The target is a gene transfer agent protein from Hyphomicrobiales.

Target sequence: MSHPSAELQTTILGALTADAALTKLLGGPKIFDRVPERASFPYLTLGRTAVIDWSTGTEDGAEHILTLHVWAKGGSKQETYEIMDKIAGRLNDASLPLETHRLVNLRLQFAEARQEPDSPAYHGILRFRAVTEPLAS

Starting binder sequence: KTKVRISSKDDDEDLDRLFRALNKALRQRGLPFEGVLGDDSISIEFPDSVSPSAVSEFFRLFFDANR

The predicted pose of the binder on its target:
């Protein structure tokens, strides 16, 4: 598959799953693109994505807007922020390998945590912006 | 033409509602577009009269406002 969004999502999820500090905080490799029915807190999910493709004309490339969600329960606000810090530290300005594309940049756009209404659970949202270009030849 | 595809792995995401919000926001900004709501994604095409940077700015702001 040569679609840059699929390559980017795969490499991002792989990088997070391979990160020892992050997986220790999560209590395992609990990074999902689709939440299991009985997932235990804390865990990380991939949310909404958008691909803005301008590869026609004289410029080749695509911009990506990716959202990651951190789900934590019963812990302190600190637990949620610690997980978010590890995600941001791993991905912001990261050089990640792609198969048929090059990752030009990957930047954290914002990160926010808030307590869910009527629950002690905390929800972290991280949004990243990435630019990819197809590999030459 | 700049092409945009929006998808979500979140089963709770209501793409129909998101598509309606997108249409409203795009029309309010006066941006010409053609949009299609699919089973698991939204596809939007912008004519060459809309620059890629204007598209990027719109979607950045839209996603900040529409979680």

All structures and effects described here are computational predictions, assessed at the binding interface rather than measured.

## Design 1

The replacements p.Ser8Asp/p.Phe63Met give higher predicted affinity. In the binder's loop after strand 1, Ser8 only grazes the target, whereas Asp8 lies against target Arg48 and forms a salt bridge with it. In helix 2, flexible Met63 keeps the phenylalanine's packing against target Arg48, Ala50 and Ile65, and its backbone hydrogen bond to Arg127. The new charge pair is the likelier source of the gain, although both positions change together. This design becomes the template for further replacements.

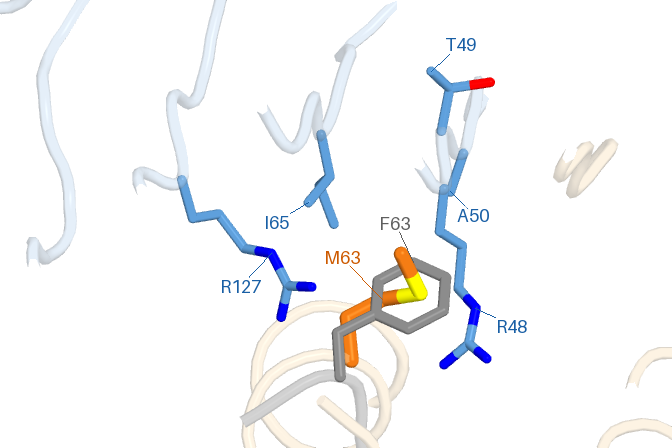
The p.Phe63Met replacement, with the old side chain in gray, the new one in orange, and target residues including Arg48, Ala50 and Ile65 in blue. Only one of the repeated predictions is pictured each time, with dashes for its possible hydrogen bonds; the text counts only contacts that most of the models share.

## Design 2

With p.Pro52Leu/p.Val55Ile, predicted affinity is essentially unchanged. Both positions lie in binder helix 2. Leu52 rests against target Trp54 as proline does, and Ile55, despite its extra carbon, still only brushes target Ile52. The larger side chains find no new partners, and the template stays.

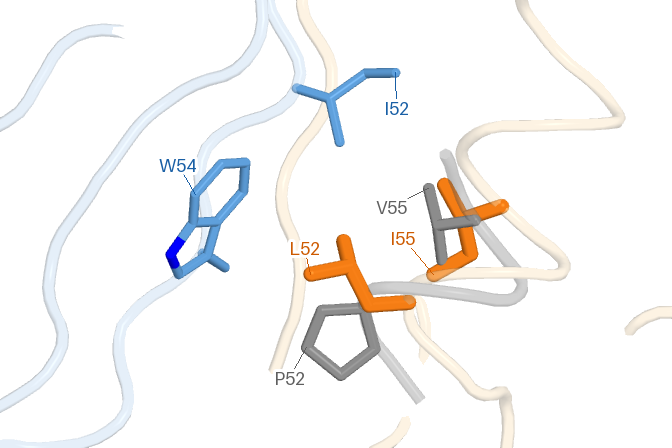
The p.Pro52Leu/p.Val55Ile replacements beside target Ile52 and Trp54.

## Design 3

The pair p.Asp11Trp/p.Val55Thr leaves predicted affinity about the same. Neither aspartate nor tryptophan at binder loop position 11 engages the target consistently. Thr55 sits more firmly against target Ile52 than valine does, while binder Met63 gains contact with target Thr49 and loses its backbone hydrogen bond to Arg127. The template is retained.

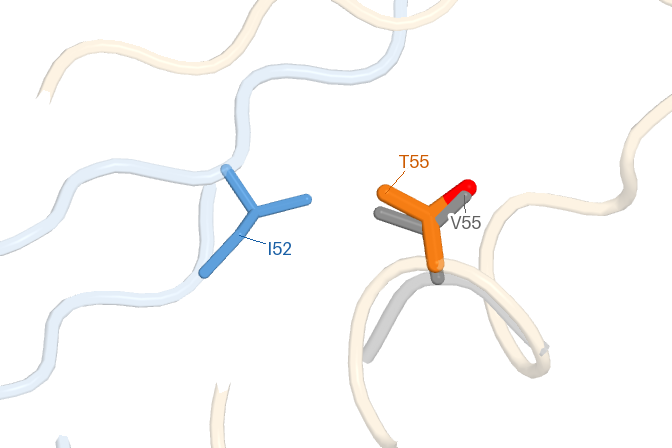
The p.Val55Thr replacement next to target Ile52.

## Design 4

For p.Arg5Glu/p.Lys9Ser/p.Arg67Met, predicted affinity is lower. Binder position 5 pairs with target Val51 through its backbone, which glutamate preserves. Ser9 trades the lysine's salt bridge with target Asp33 for hydrogen bonds to Asp33 and Arg34, and neighboring binder Asp10 loses its hold on target Arg34 and Val35. At the binder's C-terminus, Met67 meets target Phe110 and Ile125 but cannot keep the arginine's salt bridge to Glu112. Any of these losses could contribute, and the design is set aside.

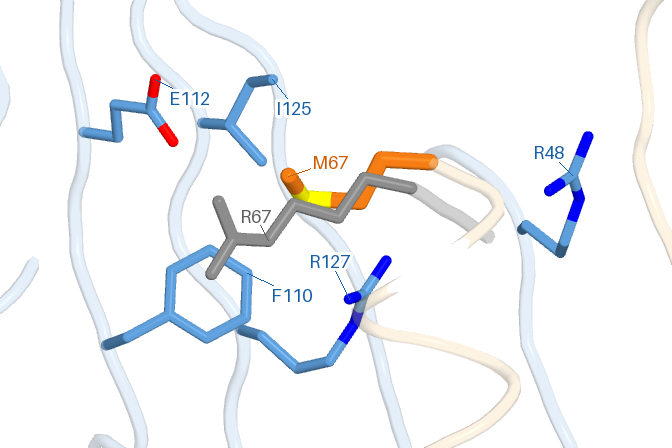
The p.Arg67Met replacement near target Phe110, Glu112 and Ile125.

## Design 5

Introducing p.Lys3Arg/p.Asn66Leu/p.Arg67Ala lowers predicted affinity. Binder Arg3 preserves the backbone pairing with target Asp53. In the binder's tail, Leu66 lacks the hydrogen bond that the Asn66 backbone makes to target Arg48, and Ala67 is too short to retain the packing against target Phe110 or the salt bridge to Glu112. A loosened tail is a plausible cause, and the template stands.

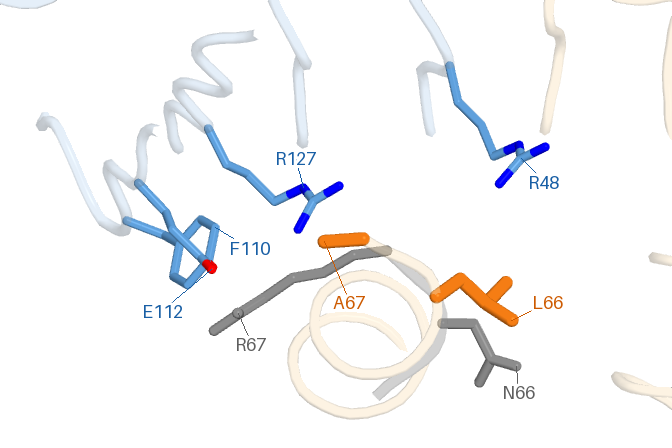
The p.Asn66Leu/p.Arg67Ala replacements with target Arg48, Phe110 and Glu112.

## Design 6

Predicted affinity holds level with p.Arg60His/p.Asp64Ala. In binder helix 2, Arg60 sits near another positive charge, target Arg129. The mostly neutral His60 instead nestles against target Glu63, Ile65 and Arg129 and hydrogen bonds to Glu63. Ala64, however, gives up the aspartate's salt bridge to target Arg127. The effects may cancel, or both may be small. Neither replacement is adopted here.

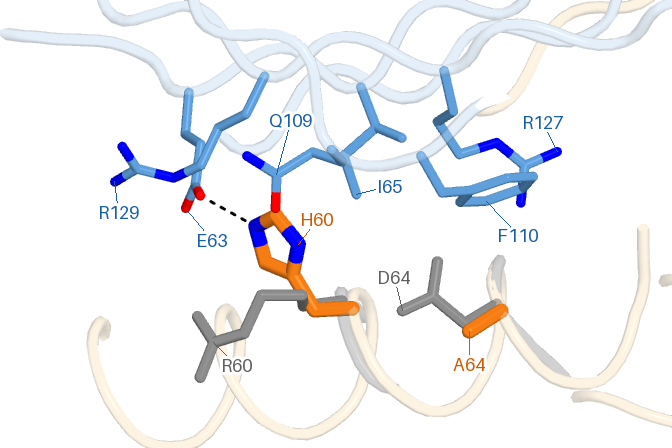
The p.Arg60His/p.Asp64Ala replacements facing target Glu63, Ile65, Arg127 and Arg129.

## Design 7

The combination p.Lys3Arg/p.Lys24Ala makes no appreciable difference to predicted affinity. Binder position 3 bonds to target Asp53 through main-chain atoms, which lysine and arginine share. Position 24, in binder helix 1, has no lasting contact with the target in either form. The template remains in place.

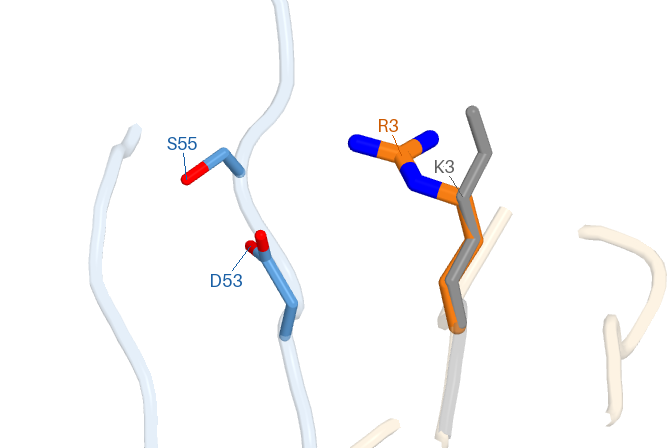
The p.Lys3Arg replacement alongside target Asp53 and Ser55.

## Design 8

With p.Lys1Tyr/p.Arg60Glu/p.Arg67Tyr, predicted affinity is much lower. Binder position 1 stays peripheral. Glu60 forms a salt bridge with target Arg129 but also brings its negative charge near target Glu63, illustrating the difficulty of placing a charge beside a mixed pair. Tyr67 lies against target Phe110 and Ile125, with a hydrogen bond to Glu112 in place of the salt bridge. Binder Asp10 also loses its contacts. Repulsion at position 60 may contribute, but it is not isolated, and the design is dropped.

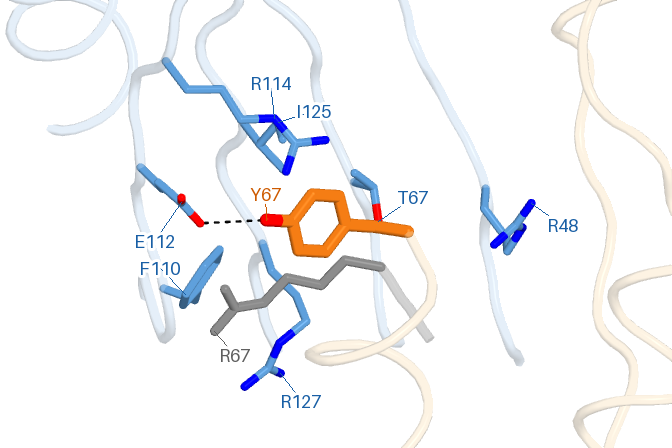
The p.Arg67Tyr replacement among target Phe110, Glu112 and Ile125.

## Design 9

The replacements p.Pro52Arg/p.Arg67Thr yield similar predicted affinity to the template, which is kept. Binder Arg52 takes over the proline's contact with target Trp54, as a long side chain can against an aromatic ring. Thr67 exchanges the arginine's contacts with target Phe110 and Glu112 for packing against Ile125 and a hydrogen bond to Arg127. The terminal salt bridge therefore appears replaceable.

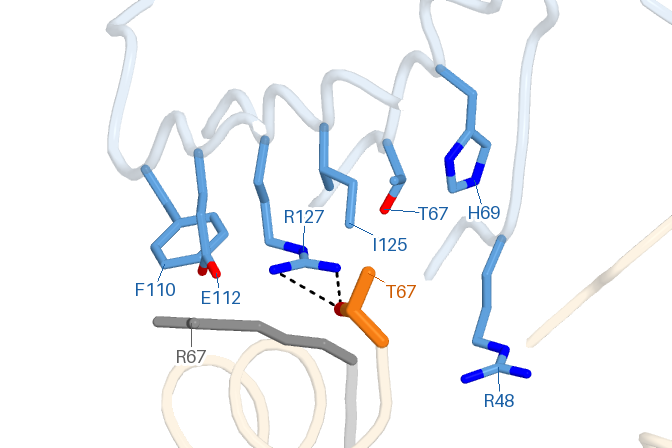
The p.Arg67Thr replacement near target Glu112, Ile125 and Arg127.

## Design 10

Predicted affinity is lower for p.Asp8Glu/p.Lys9Glu/p.Arg67Tyr. Binder Glu8 retains the salt bridge to target Arg48. The charge reversal at position 9 switches its partner from target Asp33 to Arg34, while binder Asp10 loses contact with that arginine, perhaps through competition. Tyr67 spreads across target Phe110, Arg114 and Ile125 and hydrogen bonds to Arg114, but the Glu112 salt bridge is gone. The contacts single out no one cause, and the template is unchanged.

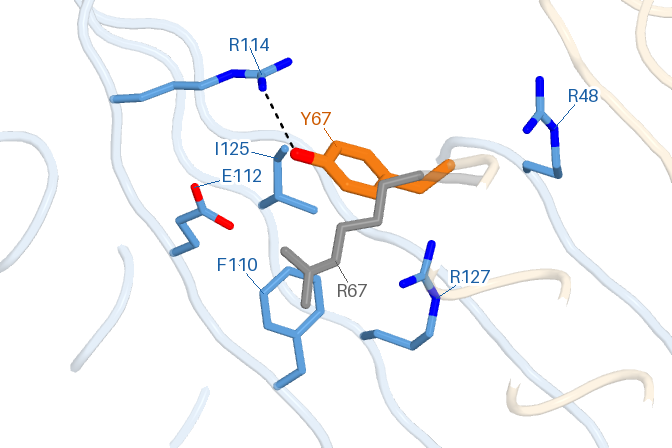
The p.Arg67Tyr replacement beside target Phe110, Arg114 and Ile125.

## Design 11

Under p.Lys1Glu/p.Met63Phe/p.Asp64Ser, predicted affinity stays about level. Binder position 1 remains marginal, and Phe63 occupies the same patch of target Arg48, Ala50 and Ile65 as methionine, suggesting that either hydrophobic residue serves. Ser64 loses the salt bridge to target Arg127. Binder Asp8 also loses its bridge to target Arg48 in this model, so individual charge pairs should be interpreted cautiously. The template carries on.

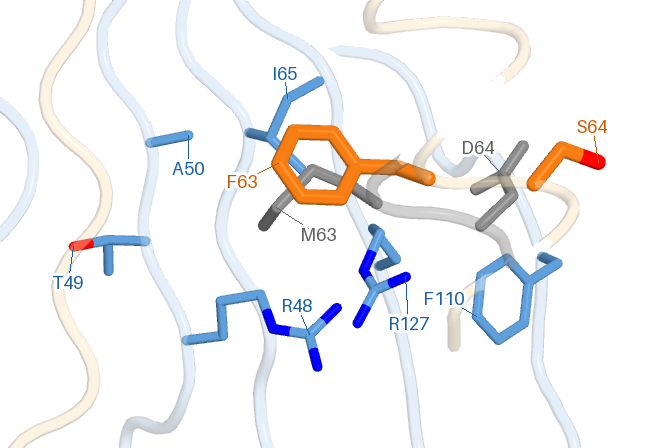
The p.Met63Phe/p.Asp64Ser replacements with target Arg48, Ala50, Ile65 and Arg127.

## Design 12

Combining p.Ser56Tyr/p.Phe59Val/p.Met63Glu gives far lower predicted affinity. All three lie along binder helix 2. Tyr56 loses the serine's hydrogen bond to target Glu63, though it covers Glu63, Ile65 and Arg129 and bonds to Gln109. Val59 still meets target Ile52 and adds Ile65. Binder Glu63 forms a salt bridge with target Arg48 but abandons the methionine's packing, and binder Asp10 disengages too. Placing a carboxylate at a largely nonpolar patch is probably costly, although the other replacements may share the penalty. None is kept.

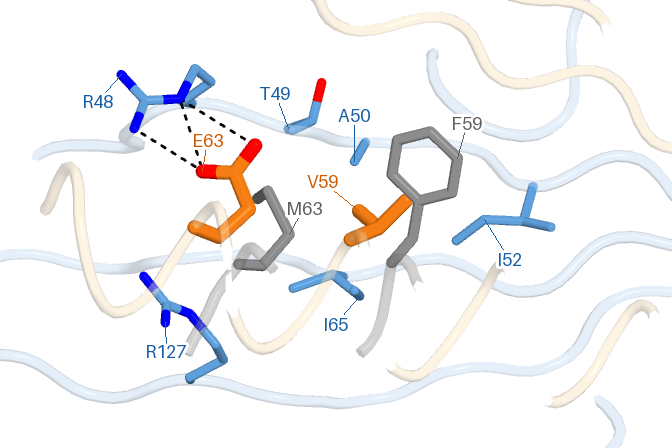
The p.Phe59Val/p.Met63Glu replacements over target Arg48, Ala50, Ile52 and Ile65.

## Design 13

The pair p.Glu13Val/p.Arg60His produces higher predicted affinity. In the binder loop, Val13 lightly touches target Arg48, where glutamate has no persistent contact. His60 again relieves the positive charge beside target Arg129, hydrogen bonds to Glu63 and rests against Ile65. Unlike in design 6, binder Asp64 is retained. Elsewhere, binder Asp11 pairs with target Arg34 as Asp10 lets go, showing that the Asp10 contacts are dispensable. Histidine offers the clearer chemical explanation, but valine may also help. This design becomes the template.

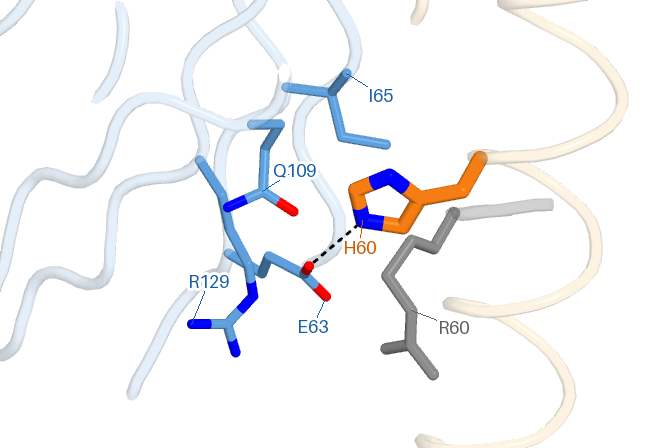
The p.Arg60His replacement among target Glu63, Ile65 and Arg129.

## Design 14

For p.Asp8Lys/p.Leu18Arg/p.Phe59Trp, predicted affinity is much lower. The binder cannot be placed reliably on the target, so its new contacts are unknown. In the template, binder Asp8 and Leu18 both adjoin target Arg48, and making them positive would be expected to repel it. Tryptophan might also crowd the space where binder Phe59 skims target Ile52 and Ile65. The design is discarded.

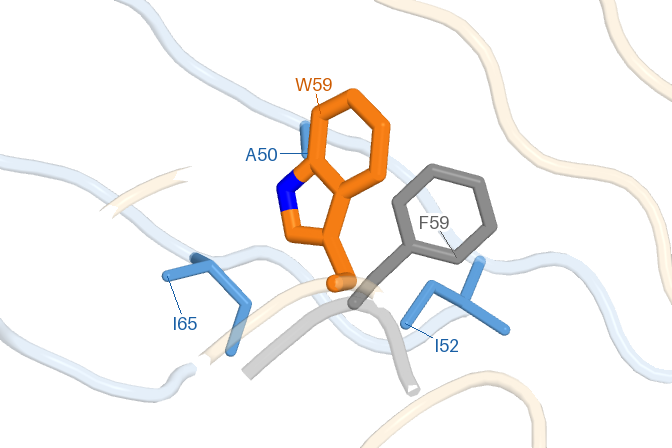
The p.Phe59Trp replacement with target Ala50, Ile52 and Ile65.

## Design 15

Predicted affinity is lower with p.Val13Glu/p.Leu18Glu. Restoring binder Glu13 removes the valine's slight contact with target Arg48. In helix 1, Glu18 lies against that arginine as leucine does and adds a salt bridge, while binder Asp11 loses its bridge to target Arg34. The new pair may not repay the cost of shielding a charge from water, or the loss of valine may matter more. The template is retained.

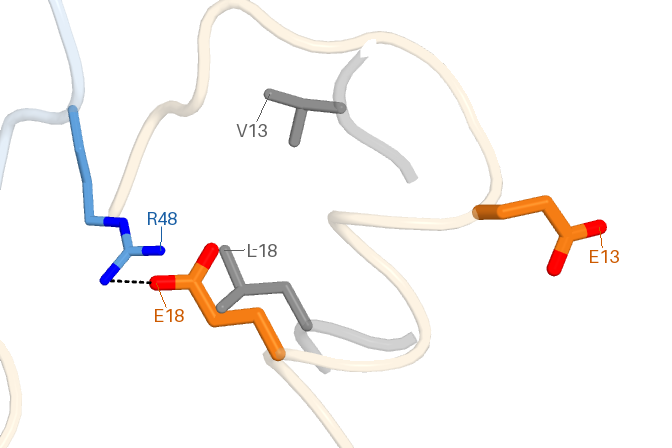
The p.Val13Glu/p.Leu18Glu replacements around target Arg48.

## Design 16

With p.Asp64Ala/p.Arg67Pro, predicted affinity scarcely moves. Binder Ala64 gives up the salt bridge to target Arg127, and Pro67 exchanges the arginine's contacts with target Phe110 and Glu112 for glancing ones with Arg48 and Ile125. Both bridges thus seem optional, which weakens them as explanations for earlier declines. The template stays.

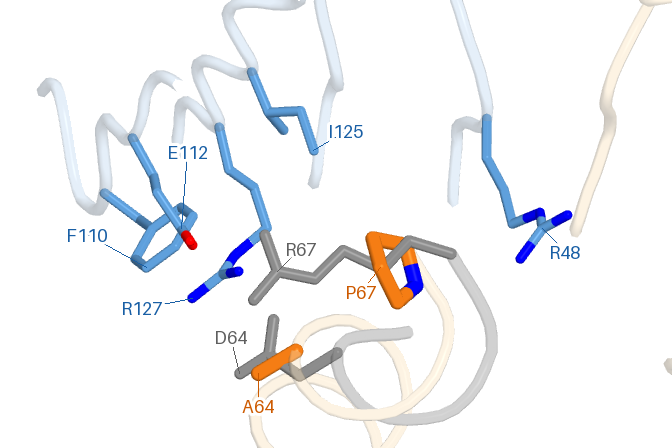
The p.Asp64Ala/p.Arg67Pro replacements near target Glu112, Ile125 and Arg127.

## Design 17

The replacements p.Asp8Ser/p.Asn23Val result in lower predicted affinity. Binder Ser8 still touches target Arg48 but cannot form a salt bridge, and binder Ile6 loses its contact with the same arginine. Position 23, in binder helix 1, stays clear of the target. Unless valine disturbs that helix, the decline points to the value of aspartate at position 8, which the template keeps.

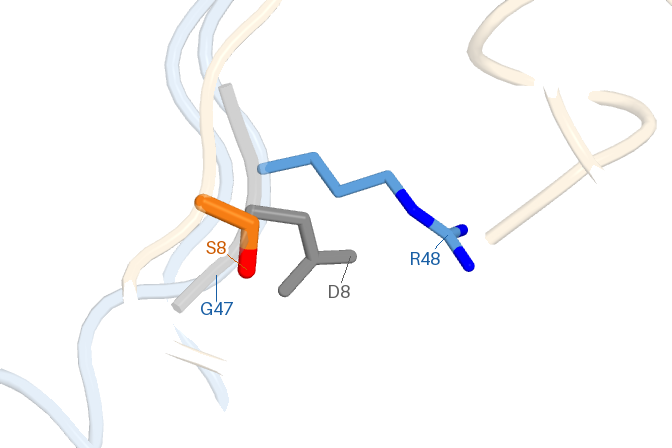
The p.Asp8Ser replacement beside target Gly47 and Arg48.

## Design 18

Predicted affinity is higher with p.Lys1Pro/p.Lys9Pro/p.Pro52Leu. Binder position 1 remains at the fringe, and Leu52 keeps the contact with target Trp54, as in the neutral design 2. The distinctive change is at binder position 9, where the lysine's salt bridge to target Asp33 gives way to a proline ring seated against Leu46 and Gly47. This nonpolar contact, perhaps with a stiffer loop, is the likeliest benefit, though it is not tested alone. All three replacements enter the template.

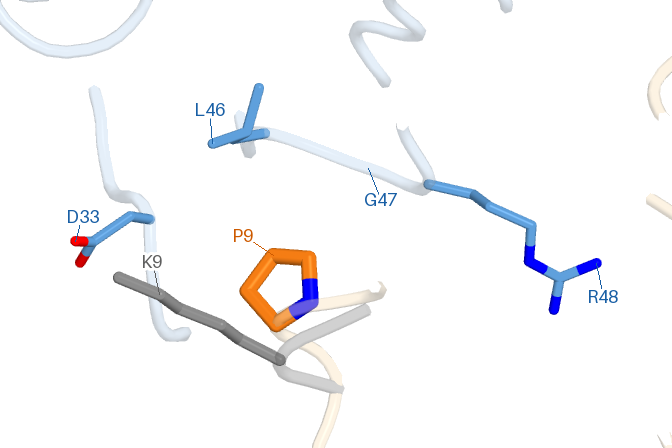
The p.Lys9Pro replacement with target Asp33, Leu46 and Gly47.

## Design 19

The set p.Lys3Arg/p.Phe58Val/p.Asp64Ala leaves predicted affinity much as it is. Binder Arg3 maintains the backbone pairing with target Asp53, and position 58 in helix 2 makes no regular target contact with either side chain. Ala64 once more removes the bridge to target Arg127 without an evident penalty. The template is kept.

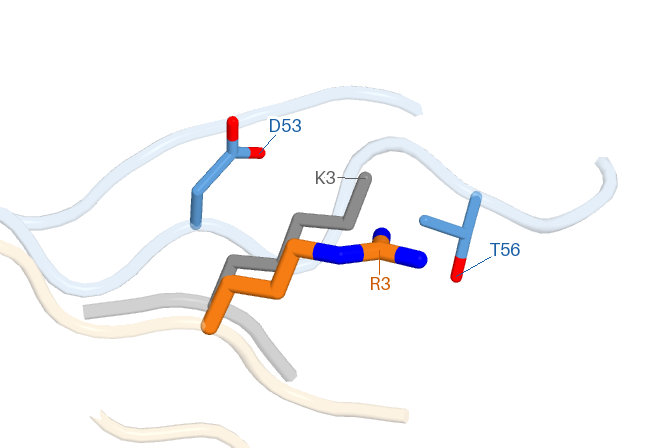
The p.Lys3Arg replacement next to target Asp53 and Thr56.

## What the predictions favor

Design 18 is the best overall, with a confidently modelled interface and much higher predicted affinity than the starting binder. It carries p.Lys1Pro/p.Ser8Asp/p.Lys9Pro/p.Glu13Val/p.Pro52Leu/p.Arg60His/p.Phe63Met.

Final binder sequence: PTKVRISDPDDDVDLDRLFRALNKALRQRGLPFEGVLGDDSISIEFPDSVSLSAVSEFFHLFMDANR

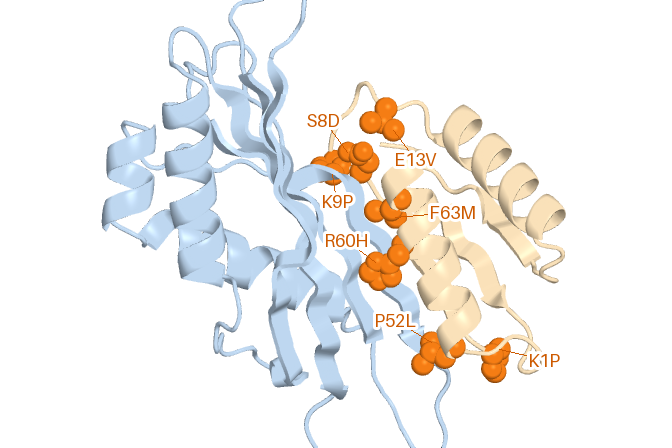
The final complex, with the target in pale blue, the binder in pale orange, and side chains that differ from the start as orange spheres.

The predictions favor a binder that extends the target's sheet. Binder positions 3, 5 and 7 pair through their backbones with target Asp53, Val51 and Thr49, while hydrophobic Val4 and Ile6 cover target Ile52 and Ala50. Target Arg48 is the hub. The favored arrangement gives it an aspartate at binder position 8, nonpolar neighbors at 6, 13, 18 and 63, and a backbone hydrogen bond from Asn66. Proline at position 9 suits target Leu46 and Gly47.

Along binder helix 2, the models favor methionine or phenylalanine at 63 over target Ala50 and Ile65, and uncharged hydrogen-bonding residues, Ser56 and His60, facing target Glu63. Position 52 accepts several side chains against target Trp54, and the salt bridges from positions 64 and 67 appear optional.

The features to avoid, each seen only in combination with other replacements, are positive charges beside target Arg48, charges replacing binder Leu18 or Met63, glutamate at position 60, and bulky tyrosine at 67. On this surface, an extra salt bridge alone is no assurance of higher predicted affinity.